A nanobody against a helical site on a Campylobacteraceae beta-lactamase

An aspartate on one helix marked the centre of this site, its carboxylate surrounded by the backbone of the binder's CDR3 loop. The target was a beta-lactamase from Campylobacteraceae, possibly a single domain of it, and the binder was a nanobody. Nothing here rests on measurement, since all structures and outcomes were predicted.

Target sequence: MKKITKILVFSIPIFFLGCTAQNQGVKPSATTQSGKQDSQIVQKATTNLAQICDGLSIADCAYKGDKFYNQGDFRSAIYAYDTNCARQDVNSCLKMAKMFEKGEGVSVSKAAALDIYERACYSGNTPSCKDMQRLQK

Starting nanobody: QVQLQESGGGLVQAGGSLRLSCAASGTTSTIILTGWYRQAPGKEREFVATIEDDGSTDYADSVKGRFTISRDNAKNTVYLQMNSLKPEDTAVYYCAVAALGFGVKEYWGQGTQVTVSS

In silico complex, binder last:
Amino acid sequence: MKKITKILVFSIPIFFLGCTAQNQGVKPSATTQSGKQDSQIVQKATTNLAQICDGLSIADCAYKGDKFYNQGDFRSAIYAYDTNCARQDVNSCLKMAKMFEKGEGVSVSKAAALDIYERACYSGNTPSCKDMQRLQK
Amino acid sequence: QVQLQESGGGLVQAGGSLRLSCAASGTTSTIILTGWYRQAPGKEREFVATIEDDGSTDYADSVKGRFTISRDNAKNTVYLQMNSLKPEDTAVYYCAVAALGFGVKEYWGQGTQVTVSS
């Protein structure tokens, strides 16, 4: 599919998704994305990548992500892995973390990779604890 | 959780310049896209410019050649340099980011007013 550049109608009052941010001289209109009309910034970034695994099982999404990765389409791959990671597929989270370490589909970010390994480690994935410790050095 | 703080808005005469800043704080390490959007009274919010984490930029046709988006990674701050301002540029300007990590999330600032007088 093609990239979609759309102007969103943004007429929705703020709904709380938690606490309201209280920053100096800043008052949140929409500090955290809500389930409103659509995700404008994500649609602008890449066509349908936020929806790359809509309707797919974790297994089918993982297969799709691996296919994109093996084809060198790292941007599509990391979105598929991130979608699965949101569904608690730890293997996809770890693949995404490795991609942050290597700068595949994203800029290199040791900090992003470390965040993912830390969360996986503390959720019981013991191999991630080794990756966490390696990046903490 | 990402917080965005815009600054740099104000009143300027047509033909003038302003530089907007969007400072990001919180868990910013997975931000992959930052953008500027604007909304004039009674109109729909519209895209202005984006910058991806690899430095790639995109602009709305109405601002090409006049506006430049840039990023300072050390400060976690994205800028919008607005030159040759026109009354039609009058709007509230919003900074927004998309971040990866356990699902894509979108965060928005509260906006900063830009008013261009004739």

Numbering runs sequentially along each chain, without an antibody scheme. At the start, the aspartate, Asp82, was hydrogen-bonded to the backbone of binder residues 101 to 104. Nearby, the binder's Leu100 and Phe102 lay against hydrophobic target surface, while Glu52 and Asp53 of CDR2 formed salt bridges with the target's Arg75. Each design added mutations to the running best, initially this nanobody.

With S29K and F102I, the predicted association with the target seemed to deteriorate. Ser29 in CDR1 had only grazed the target, whereas Phe102 in CDR3 had rested against its Cys85, Cys93, Ile116 and Arg119. Isoleucine may have covered that patch less well, but the variant could not be placed reliably, and neither mutation could be singled out.

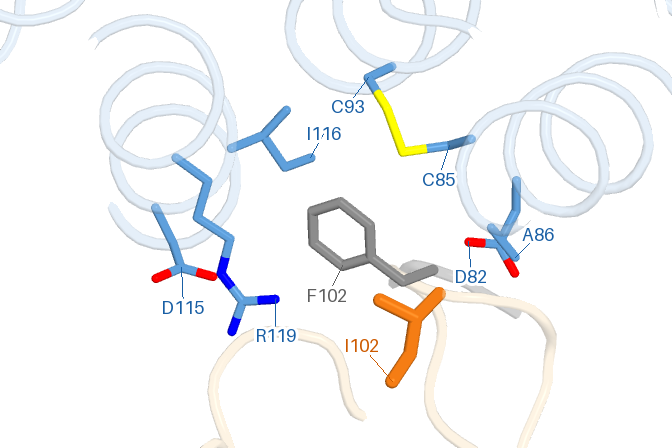
F102I near target Cys85, Cys93, Ile116 and Arg119, with the old side chain gray, the new one orange and target residues blue. In every panel, a dashed line is a polar contact in that particular model; only those that persist from model to model count as bonds in the text.

Relative to the running best, A98E made the nanobody a better predicted binder. Ala98 in CDR3 had scarcely reached the target's Ile41, but glutamate both hydrogen-bonded to the target's Tyr79 and lay against it. Its methylene groups presumably suited the ring and its carboxylate the hydroxyl. This design became the running best.

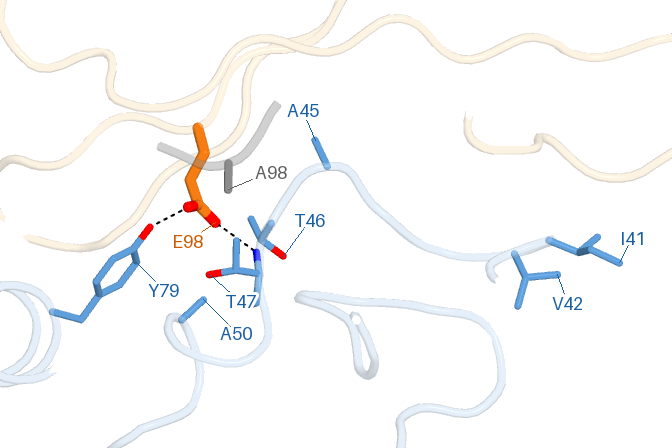
A98E with target Ile41 and Tyr79.

The modelled interaction of the E98T and G101E variant lost strength against the running best. The shorter threonine gave up the hydrogen bond and most of the contact with target Tyr79. Glu101 lost the backbone bond that glycine had made to target Asp82, and brought a like charge near it. Either loss could have contributed.

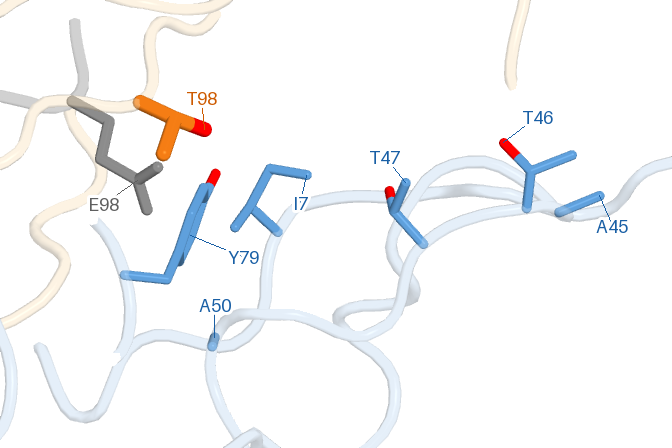
E98T with target Ala50 and Tyr79.

In the I32M and E98Y variant, the computed bond with the target was weaker than in the running best. Methionine in CDR1 kept isoleucine's contact with target Tyr79 and also reached target Val106. Tyr98, however, left Tyr79 for the target's Ala50, and the binder's Phe102 lost its backbone bond to Asp82.

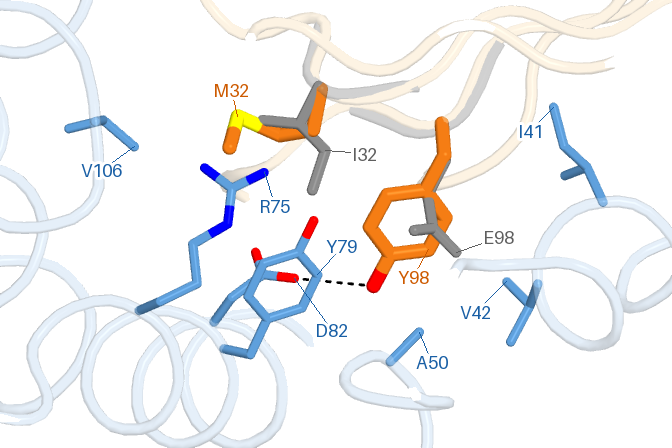
E98Y and I32M near target Ala50, Tyr79 and Val106, with the old binder laid onto the new pose.

With E98N and E106W, the predicted association deteriorated sharply. Asparagine still hydrogen-bonded to target Tyr79 but no longer lay against it. Trp106 in CDR3 met the target's Val42, where glutamate had held no lasting contact in the running best, and the binder's Gly103 lost its bond to the Asp82 backbone. Keeping the hydrogen bond at position 98 was not enough in this pairing.

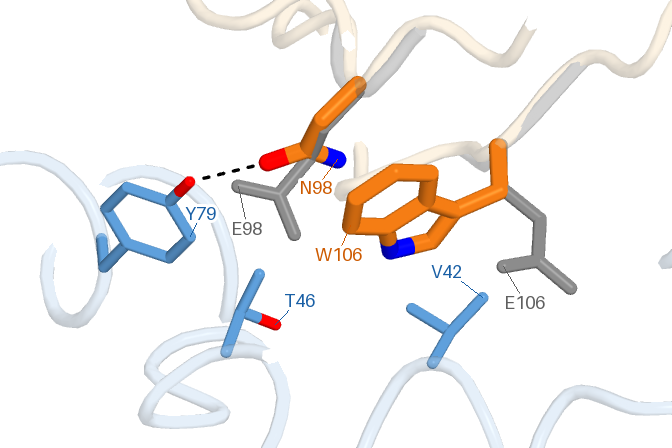
E98N and E106W near target Val42 and Tyr79, with the old binder laid onto the new pose.

D53S made the nanobody a poorer predicted binder than the running best. Serine preserved the hydrogen bonds to the target's Ser107 but, being neutral, could not keep the salt bridge to its Arg75. The charge therefore appeared to matter.

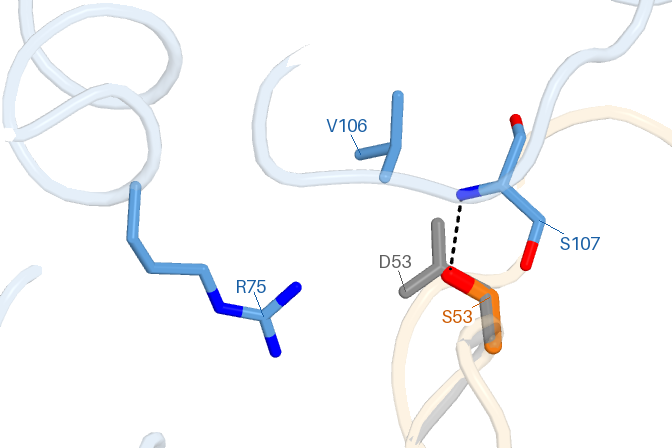
D53S near target Arg75 and Ser107, with the old binder laid onto the new pose.

The modelled interaction of the L33I and F102Y variant gained strength over the running best. Ile33 in CDR1 brushed target Tyr79, where leucine had lacked a stable contact. Tyr102 kept the backbone bond to Asp82 and the aromatic contact with target Cys85, Cys93, Ile116 and Arg119, though not Ala120. These small differences did not explain the gain. Both mutations were carried forward.

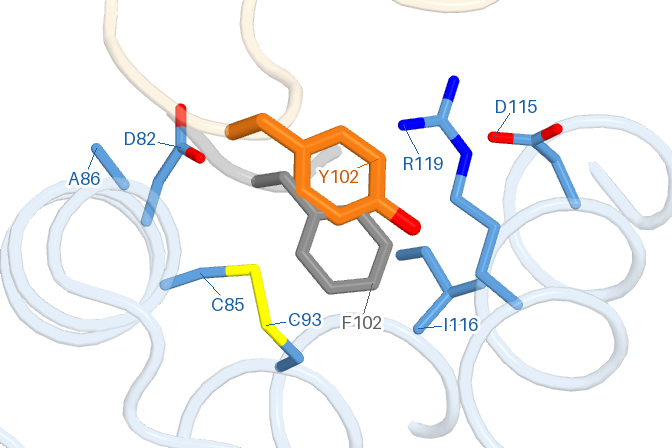
F102Y with target Asp82, Cys85, Cys93, Ile116 and Arg119.

In the I32G and I33L variant, the computed bond was far weaker than in the running best. Gly32 made a backbone hydrogen bond to target Arg75 but lost isoleucine's contact with Tyr79, and the restored Leu33 only skimmed those two residues. Glycine probably uncovered the ring and loosened CDR1, although the reversion may have shared the cost.

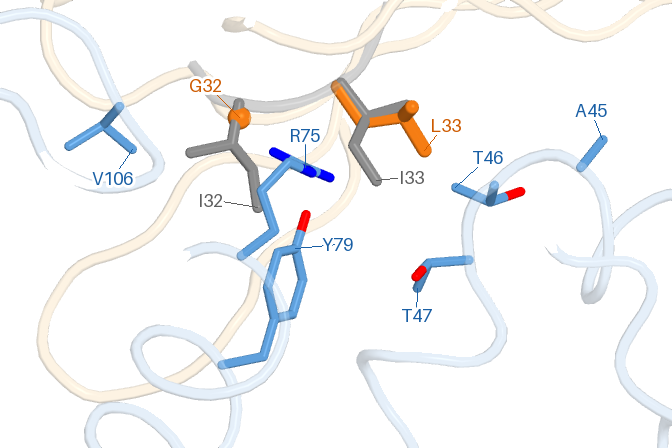
I33L and I32G near target Arg75 and Tyr79, with the old binder laid onto the new pose.

With S56A and E106D, the predicted association seemed to hold. Neither position 56 in CDR2 nor position 106 in CDR3 engaged the target consistently before or after, which would account for their tolerance. The running best was retained.

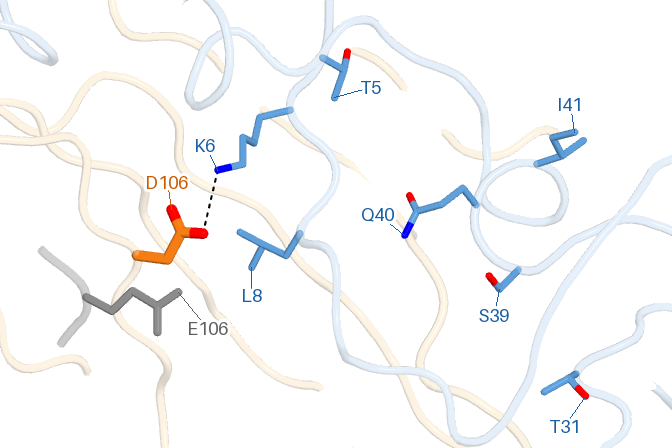
E106D with target Ser39, Gln40 and Ile41.

Relative to the running best, T30L and G103N gave a poorer predicted binder. Leu30 in CDR1 added the target's Ala112 to threonine's contact with target Phe100. Asn103, however, lost glycine's backbone bond to Asp82, and the binder's Tyr102 parted from Asp82, Cys85 and Cys93. The loop may have needed glycine's conformational freedom, though that mutation was not tested alone.

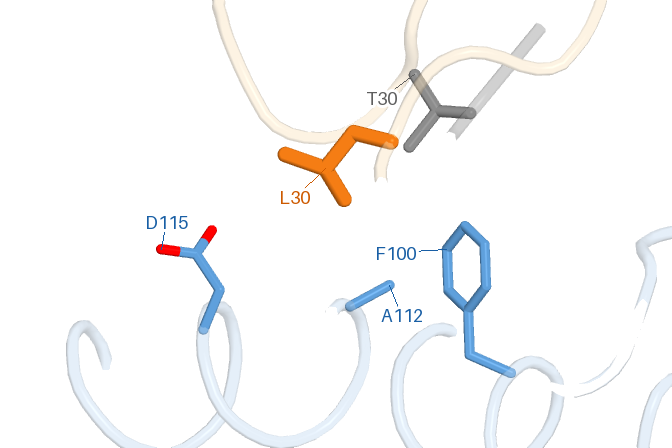
T30L with target Phe100 and Ala112.

The modelled interaction of the E98G variant lost much of the strength of the running best. Without a side chain, position 98 neither bonded to nor covered target Tyr79, and the binder's Leu100 also left that ring. This single mutation supported the view that the glutamate anchored CDR3 there.

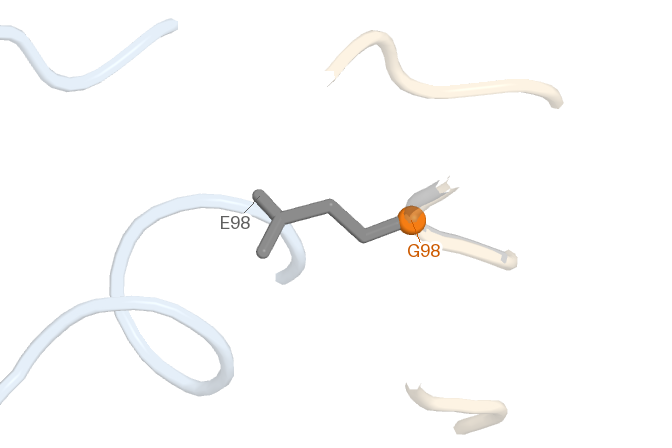
E98G, with the old binder laid onto the new pose and no target residue close enough to be drawn.

In the I32V and V104P variant, the computed bond was stronger than in the running best. Val32 still lay against target Tyr79. Pro104 kept valine's contacts with target Ala50 and Tyr79 and added Asp82, while the binder's Gly103 regained its bond to the Asp82 backbone. Proline may have stiffened CDR3 in a suitable shape, but the two effects were not separated. This became the running best.

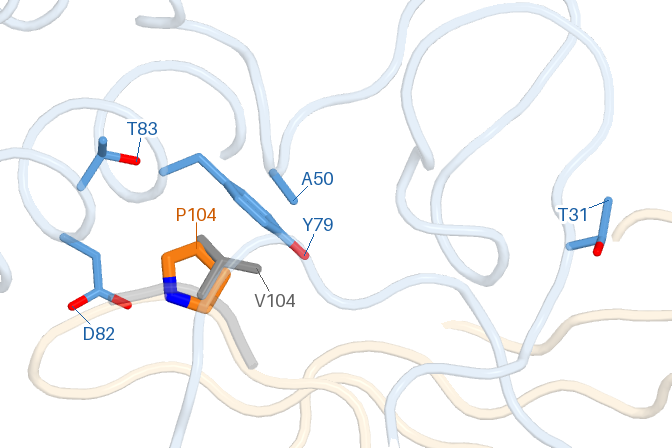
V104P with target Ala50, Tyr79 and Asp82.

With T30Y, the predicted association appeared unchanged. Tyrosine extended threonine's contact with target Phe100 to target Val106 and Ser109, and hydrogen-bonded to the Ser107 backbone. The binder's Ser29 and Asp53 lost hydrogen bonds to that same loop, perhaps cancelling the benefit, and the mutation was not kept.

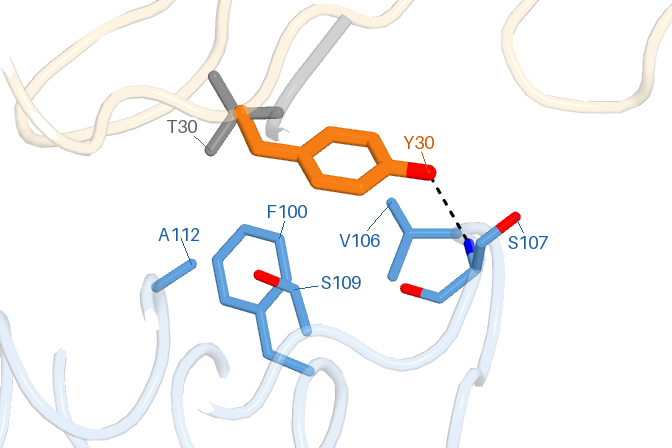
T30Y with target Phe100, Val106, Ser107 and Ser109.

L100K and Y102M made the nanobody a far poorer predicted binder than the running best, and it adopted a different pose. Lysine abandoned leucine's contacts with target Ile78 and Tyr79 for Asp82, without forming a salt bridge. Met102 lost target Ile116 and the backbone bond to Asp82. A charge and a flexible chain seemed, together, ill suited to these largely hydrophobic surfaces.

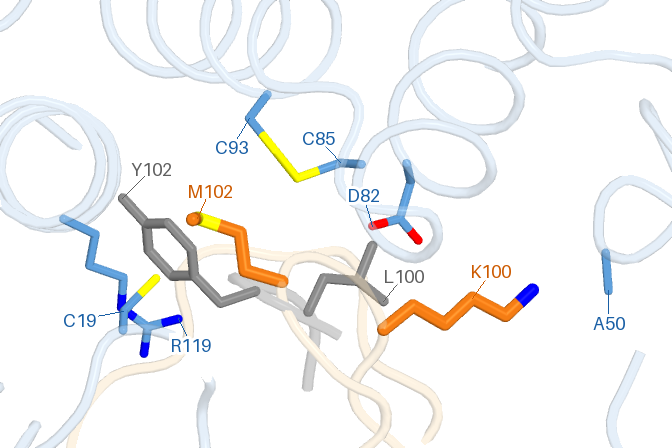
Y102M and L100K near target Asp82, Cys85, Cys93 and Arg119, with the old binder laid onto the new pose.

The modelled interaction of the E98Y and Y102V variant fell far below the running best in strength. Tyr98 met target Ile41 and Val42 but lost glutamate's hydrogen bonds to Ser39 and Tyr79. Valine, apparently too short to span the patch, kept target Ile116 and Arg119 but not Cys85 and Cys93. The backbone at binder positions 102 and 103 also released Asp82.

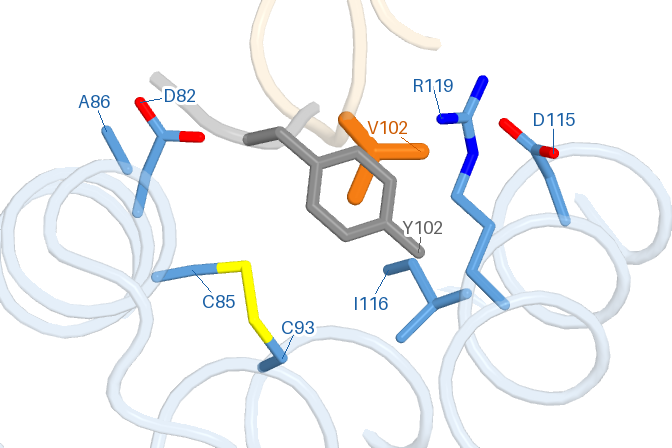
Y102V with target Asp82, Cys85, Cys93, Ile116 and Arg119.

In the L100G variant, the computed bond was much weaker than in the running best. Leucine had covered target Ile78 and Tyr79, and with glycine no dependable pose emerged. Lost hydrophobic bulk and a more flexible loop were both plausible causes.

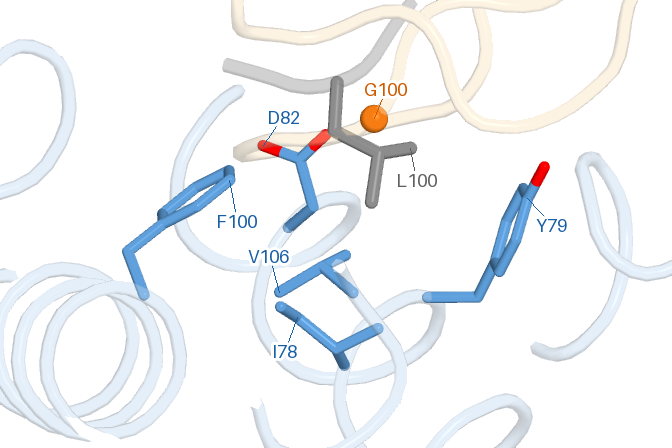
L100G near target Ile78 and Tyr79, with the variant laid onto the earlier design's pose.

With T30W, the predicted association seemed to hold. Tryptophan spread from the target's Phe100 onto its Ala112, Asp115 and Ile116, but the binder's Tyr102 lost Ile116 and its Ser29 lost the bond to Ser109. Again a large ring here appeared only to trade contacts, and threonine was retained.

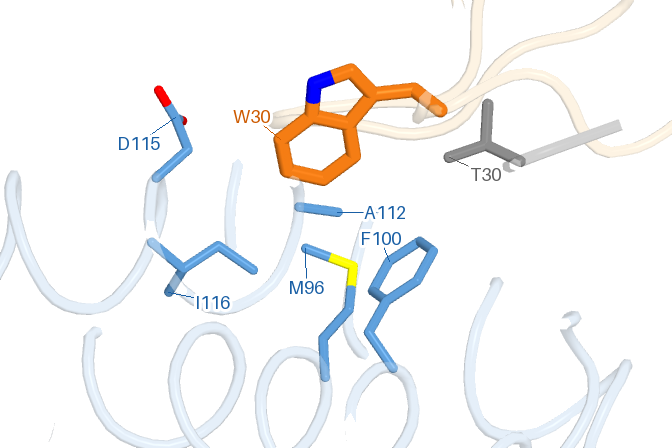
T30W with target Phe100, Ala112, Asp115 and Ile116.

The best design overall carried I32V, L33I, A98E, F102Y and V104P. It was predicted to bind far better than the start, with a confidently modelled interface.

Final nanobody: QVQLQESGGGLVQAGGSLRLSCAASGTTSTIVITGWYRQAPGKEREFVATIEDDGSTDYADSVKGRFTISRDNAKNTVYLQMNSLKPEDTAVYYCAVEALGYGPKEYWGQGTQVTVSS

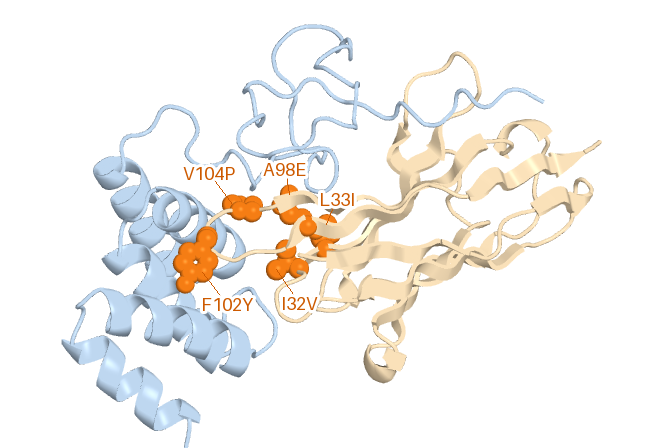
The final complex, with the target pale blue, the binder pale orange and side chains that differ from the start as orange spheres.

The predictions favored a binder organized around the target's Tyr79 and Asp82. At Tyr79 they favored a glutamate at position 98, able both to hydrogen-bond and to lie against the ring, with aliphatic side chains at positions 32 and 100. Around Asp82 they favored a CDR3 backbone with glycines at 101 and 103 and proline at 104, and an aromatic residue at 102 spanning target Cys85, Cys93, Ile116 and Arg119, although these preferences came from paired mutations. Target Arg75 called for an acidic partner at position 53.

The clearest changes to avoid were glycine at 98 or 100 and loss of the charge at 53. Designs with another replacement for Glu98, glycine at 32, lysine at 100 or a non-aromatic residue at 102 also fared worse, always alongside a second mutation. Larger rings at position 30 widened the contact without any predicted gain.